# Side-chain changes in a minibinder against a family 13 glycoside hydrolase

The target is a bacterial glycoside hydrolase of family 13.

Target sequence: MDKLQLNGNGKGRYSAKSMAKPINFLCIAPEAQEVCVIGDFNEWNGNSHAMNRQFDGSWSTQIDLPHGHHRYQFLIDGKPSLDPSANGVVRNEQNQRVSLIAVS

Starting binder sequence: QEEEEFNILNEHFEEAIRELARQLPPEVVNYVINWRREAIENGYKPGSREPRQYLLRLRSIVRLLRRLGVSEEILRLLRQ

Predicted complex (target, then binder):
Amino acid sequence: MDKLQLNGNGKGRYSAKSMAKPINFLCIAPEAQEVCVIGDFNEWNGNSHAMNRQFDGSWSTQIDLPHGHHRYQFLIDGKPSLDPSANGVVRNEQNQRVSLIAVS
Amino acid sequence: QEEEEFNILNEHFEEAIRELARQLPPEVVNYVINWRREAIENGYKPGSREPRQYLLRLRSIVRLLRRLGVSEEILRLLRQ
């Protein structure tokens, strides 16, 4: 059974959420006390996806994301930051730059 | 050509790991090994431009190892 994303969010035309892929996010912020990732996938909620500090002082988390493009940014101690490993940069409705990841 | 380059970088990595194992705790050495293994499994090959996350993490790991006293000669093996 195919399930279309009927909400018209533009994230793709595939029919099932079970096709989401685990996507790794990495932020280099060794001096930070907290880092989170916000984006289309969590309604830009700064309390939803805290990242985990790694042994080398980097921060990481894994999020299952469906096929399509996803806008996001890091909050490093509350301050927005682009992801230098992102596929691209786009501007949001407030003309602010955010990172873009393409999930195929 | 990519396979030859991959094999050369693997030899450098293995040499670096042997030297790290002589001077650092196993947990640090295993972290470095696991990071590279996961990167390769996720599609990174030495000499390609992707994934960029491999290179960002490499830089972060090198800073950690330098702080722990690892010589630049050994660090160069990891950066190659």

All structures and binding outcomes described here are computed predictions rather than laboratory observations.

## Glu27Ile + Ser60Tyr

Predicted engagement of the target by the Glu27Ile + Ser60Tyr candidate wanes sharply. In the starting binder, which serves as the template, Glu27 grazes target Phe55, while Ser60 hydrogen-bonds to both the backbone and side chain of target Asp56. The candidate cannot be placed reliably on the target, so its contacts are unknown, and neither change can be blamed separately.

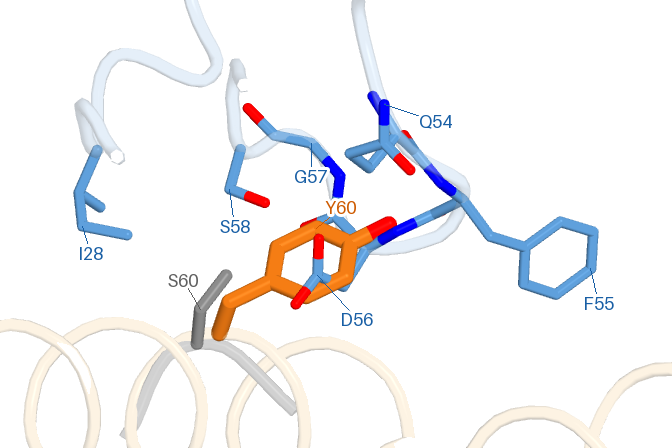
Ser60Tyr is overlaid on the template's pose, with the old side chain gray, the new one orange, and target residues, including Ile28, Phe55 and Asp56, blue. The close-ups each come from a single predicted structure, whose polar contacts are dashed; the text counts only contacts that most of the models share.

## Ala16Val + Arg36Tyr

Against the target, the Ala16Val + Arg36Tyr form is predicted to perform about on a par with the template. Neither position, in helices 1 and 2 respectively, holds a lasting contact with the target before or after, which may explain the indifference. The template stays as it is.

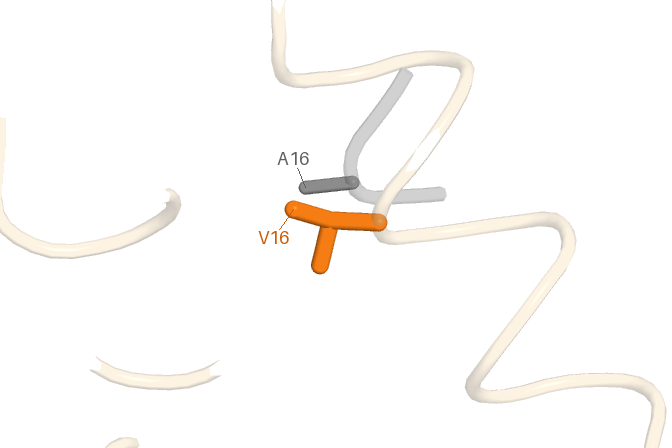
Ala16Val is shown, with no target residue close enough to draw.

## Ser60Tyr

If Ser60Tyr alone is applied to the binder, binding is expected to go down steeply. The tyrosine reaches from helix 3 to target Ile28 and Pro30 and rests against target Asp56, keeping the hydrogen bond to its backbone. However, the bond to the Asp56 side chain disappears, as does binder Leu64's contact with that residue. The large ring probably disturbs a close fit around the aspartate, and the change is discarded.

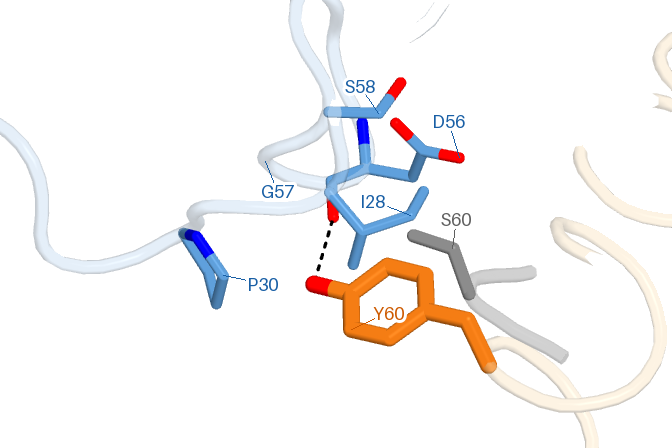
Ser60Tyr appears beside target Ile28, Pro30 and Asp56.

## Gln53Tyr + Ile61Lys

Modelled engagement by the Gln53Tyr + Ile61Lys candidate falls far below that of the template. In helix 3, Gln53 hydrogen-bonds to the backbone of target Asn24 and lies against target Leu26, while Ile61 touches target Asp56. No dependable arrangement emerges for the candidate, so added bulk at 53 and new charge at 61 both remain possible causes.

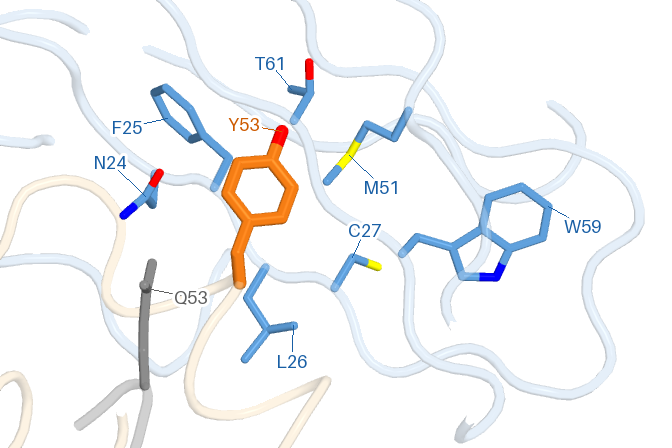
Gln53Tyr is overlaid on the template's pose near target Asn24, Phe25 and Leu26.

## Leu56Val

The Leu56Val form is predicted to perform far worse than the template. Leu56, in helix 3, makes a nonpolar contact with target Pro84. Valine is shorter and less suited to helices, so it may fail to bridge the gap, although the candidate's placement is too uncertain to confirm this.

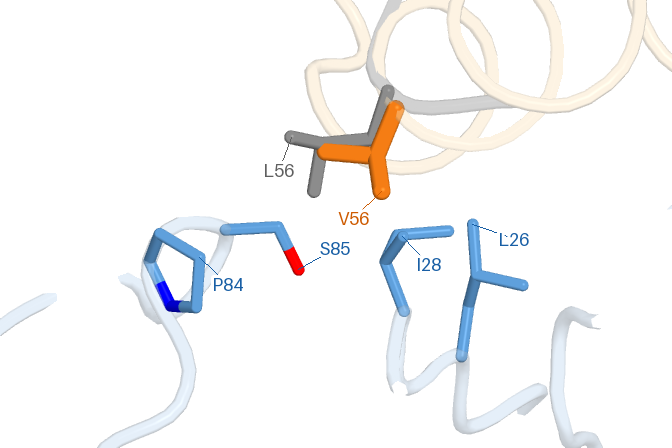
Leu56Val is overlaid on the template's pose among target Leu26, Ile28, Pro84 and Ser85.

## Ile61His

If Ile61His is applied, computed binding drops greatly. The aliphatic side chain that lies against target Asp56 becomes a flat, more polar ring, and no trustworthy complex results. Isoleucine's shape or nonpolar character seems to matter here, and the template keeps it.

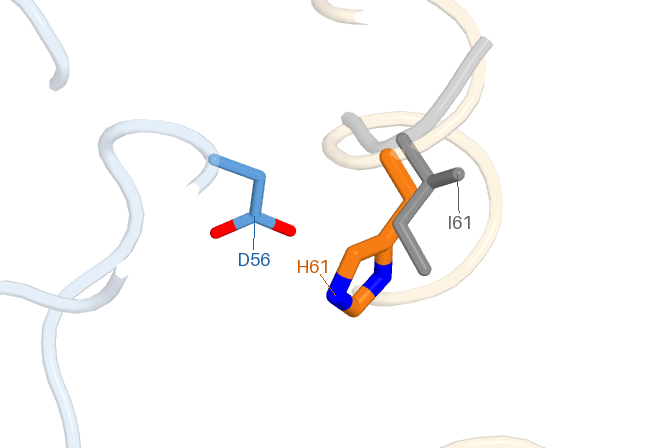
Ile61His is overlaid on the template's pose next to target Asp56.

## Val28Ala

Predicted engagement of the target by the Val28Ala candidate intensifies. Both valine and alanine at this helix 2 position rest against target Phe55, so the contacts alone do not explain the gain. Alanine favors helices, and its methyl group may also accommodate the aromatic ring more comfortably. This candidate becomes the template, and Val28Ala is carried forward.

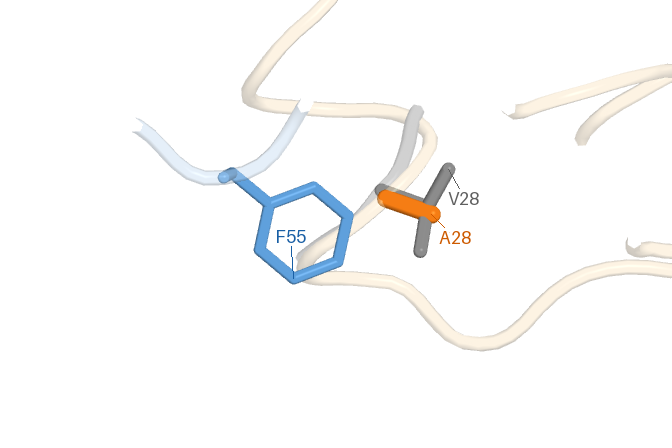
Val28Ala is shown with target Phe55.

## Gln53Asn

Against the target, the Gln53Asn form is expected to perform worse than the new template. Asparagine retains the hydrogen bond to the backbone of target Asn24 and the contact with target Leu26, and it adds a hydrogen bond to target Ser85. The contacts offer no clear reason for the decline; perhaps the shorter amide reaches its partners with poorer geometry. Gln53 stays.

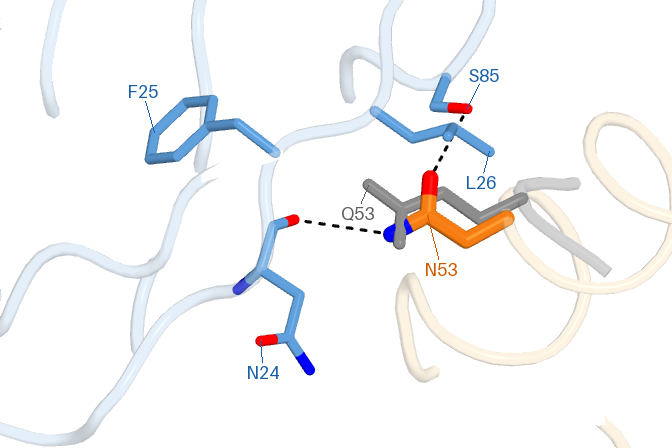
Gln53Asn appears with target Asn24, Phe25, Leu26 and Ser85.

## Gln23Arg

If Gln23Arg is applied to the binder, predicted binding goes down. The change adds a positive charge to helix 1, but neither side chain touches the target consistently, leaving the loss unexplained. It is not adopted.

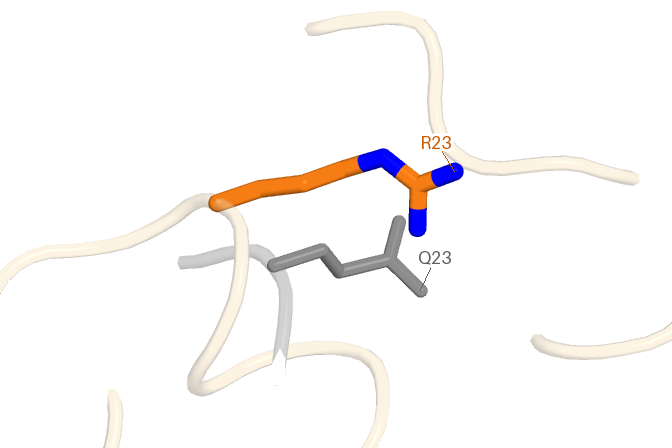
Gln23Arg is shown, with no target residue within drawing range.

## Tyr31Ile + Ser60Lys

Computed engagement by the Tyr31Ile + Ser60Lys candidate weakens drastically. In the template, Tyr31 of helix 2 lies along target Gln54, Phe55 and Asp56, and Ser60 touches target Ile28. Both binder residues hydrogen-bond to Asp56. The candidate has no reliable docked position. Losing both hydroxyl groups around the aspartate is a plausible cause, despite lysine's complementary charge, but the two effects cannot be separated.

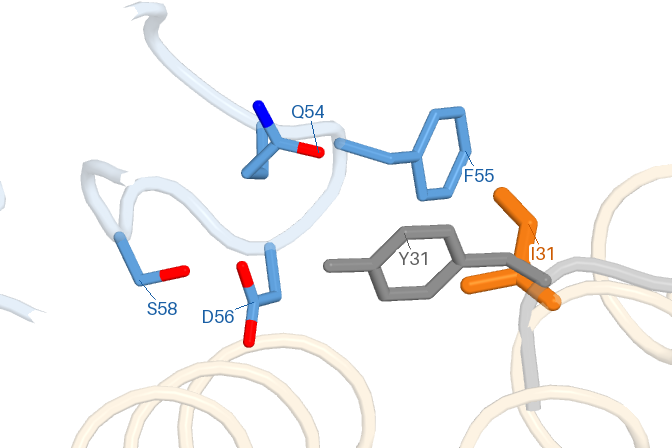
Tyr31Ile is overlaid on the template's pose beside target Gln54, Phe55, Asp56 and Ser58.

## Pro26Arg + Ile33Leu

The Pro26Arg + Ile33Leu form performs much worse than the template in the predictions. Neither original residue, both in helix 2, maintains a target contact, and where the candidate sits is uncertain. An indirect effect on the binder's shape is conceivable, but the contacts supply no explanation.

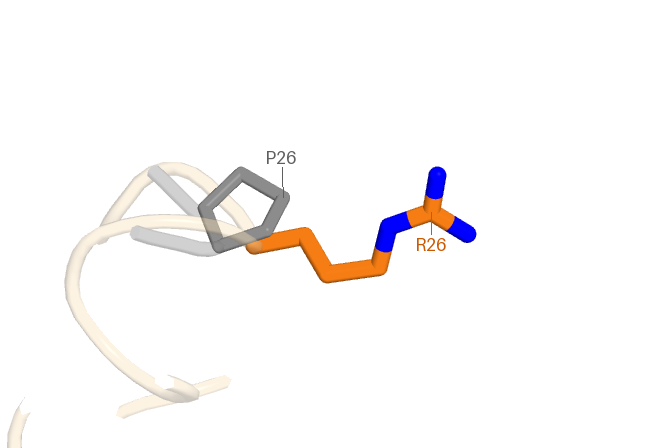
Pro26Arg is overlaid on the template's pose, with no target residue near enough to include.

## Arg49Leu

If Arg49Leu is applied, binding is expected to decline. In the current template, Arg49 of helix 3 hydrogen-bonds to the backbone of target Asn24, forms a salt bridge with target Asp83 and leans on target Ile101. Leucine, shorter and uncharged, keeps none of these contacts, and binder Ser60 also loses its bond to the backbone of target Asp56. Arginine's reach and hydrogen-bonding tip appear useful, and it is retained.

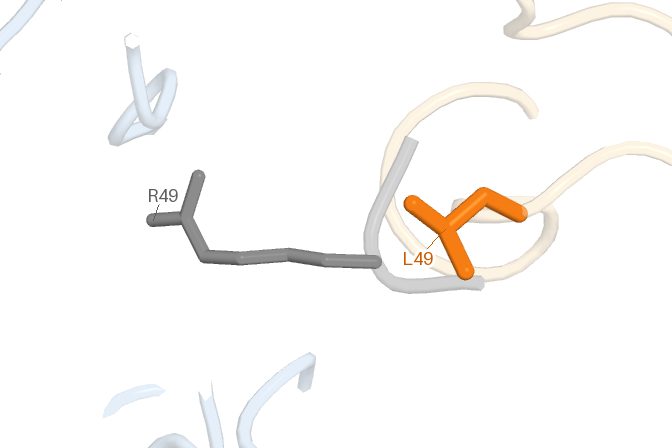
Arg49Leu is shown with the template laid onto the candidate's pose and no target residue close enough to draw.

## Asn7Asp

Predicted engagement by the Asn7Asp candidate persists essentially unchanged. Neither the amide nor the acid at this helix 1 position makes a steady target contact, which fits the neutral result. The template keeps Asn7.

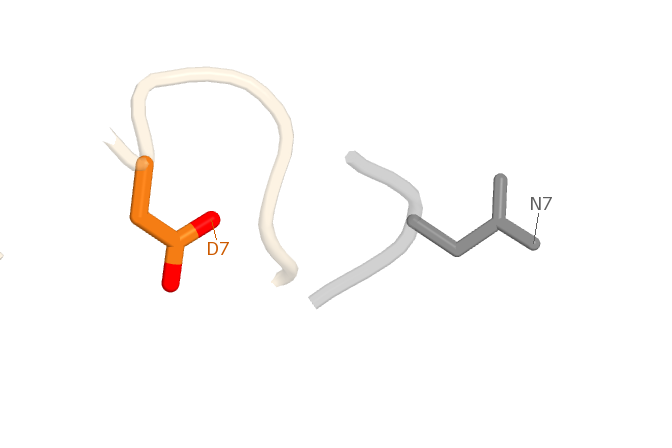
Asn7Asp is shown with the template laid onto the candidate's pose and no target residue in range.

## Ile61Phe

Against the target, the Ile61Phe form is predicted to fare far worse than the template. An aromatic ring replaces the isoleucine next to target Asp56, and the resulting complex is too uncertain to interpret. Because nonpolar phenylalanine shares the fate of histidine, shape probably matters here beyond hydrophobicity alone.

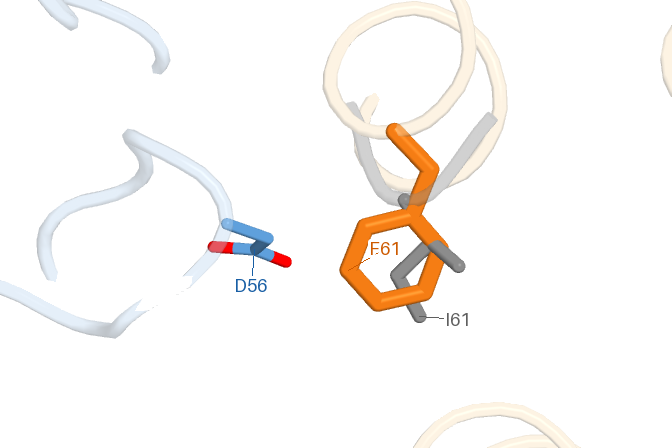
Ile61Phe appears next to target Asp56.

## Pro51Tyr + Leu55Arg

If Pro51Tyr + Leu55Arg is applied to the binder, predicted binding goes up greatly. Neither helix 3 position has a sustained target contact before or after. Elsewhere, binder Ser60 gains packing against target Asp56, while binder Arg49 gives up its salt bridge with target Asp83. Removing proline or introducing arginine may adjust how the helix presents its other side chains, but neither change is tested alone. Both join Val28Ala in the template.

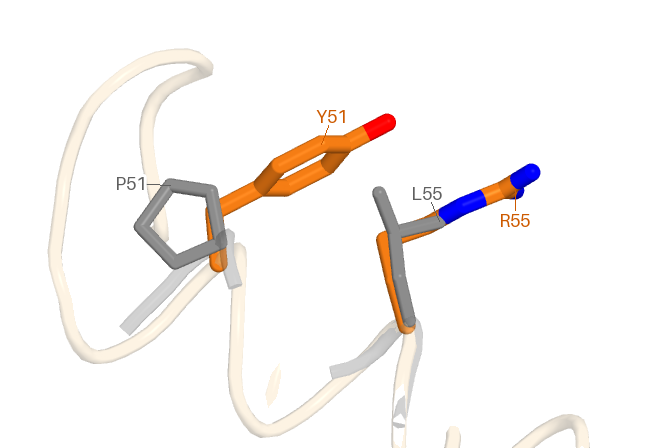
Pro51Tyr + Leu55Arg is shown, with no target residue near enough to draw.

## Tyr31Arg + Arg63Lys

Modelled engagement by the Tyr31Arg + Arg63Lys candidate wanes severely. Arg31 still touches target Phe55 but lacks tyrosine's packing and hydrogen bond with target Asp56. In helix 3, Lys63 loses arginine's glancing contact with target Ile28 and Pro30, and Ser60 shifts its packing from Asp56 to Ile28. A looser hold on the aspartate is a likely cause, though neither change is isolated. The template stands.

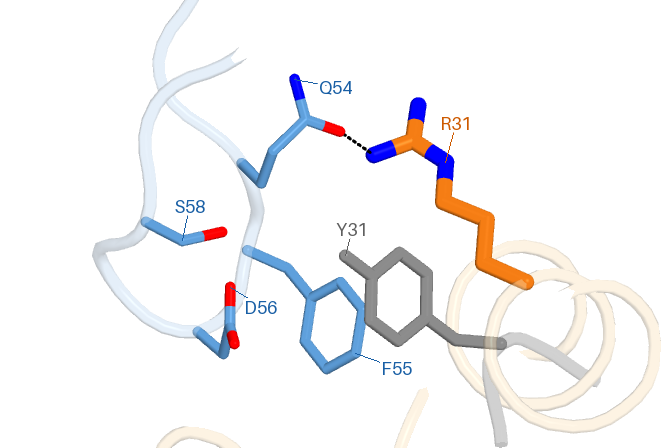
Tyr31Arg appears with target Gln54, Phe55, Asp56 and Ser58.

## Val28Ala + Pro51Tyr + Leu55Arg and the target's preferences

The best design overall carries Val28Ala + Pro51Tyr + Leu55Arg. It is predicted to bind far better than the starting binder, and its interface is modelled with confidence.

Final binder sequence: QEEEEFNILNEHFEEAIRELARQLPPEAVNYVINWRREAIENGYKPGSREYRQYRLRLRSIVRLLRRLGVSEEILRLLRQ

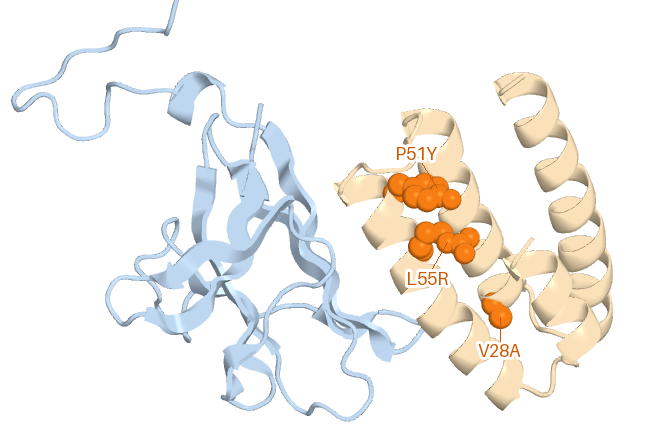
The whole final complex shows the target in pale blue and the binder in pale orange, with side chains that differ from the start as orange spheres.

The predictions favor a binder whose helices 2 and 3 fit closely around the target loop bearing Phe55 and Asp56. Binder Glu27, Ala28, Tyr31 and Leu64 meet the phenylalanine, with alanine preferred to valine at 28. The aspartate receives a hydrogen bond from binder Tyr31, a salt bridge from binder Arg57, and packing from the binder's small Ser60 and nonpolar Leu64.

Elsewhere on helix 3, the predictions favor side chains with reach: long hydrogen-bond donors, Arg49 and Gln53, for the backbone of target Asn24, and leucine at 56 for target Pro84. Binder Arg52 bonds to the backbone of target Ser85 and Ala86, although it, like Arg57 and Leu64, is never varied. Tyr51 and Arg55 are favored as a pair despite lacking steady target contacts.

For predicted binding, the changes to avoid are rings at binder positions 60 and 61, shorter side chains at 49, 53 and 56, and arginine at 23. Replacing Tyr31 also looks unfavorable, as does Pro26Arg + Ile33Leu, though that evidence comes only from paired changes.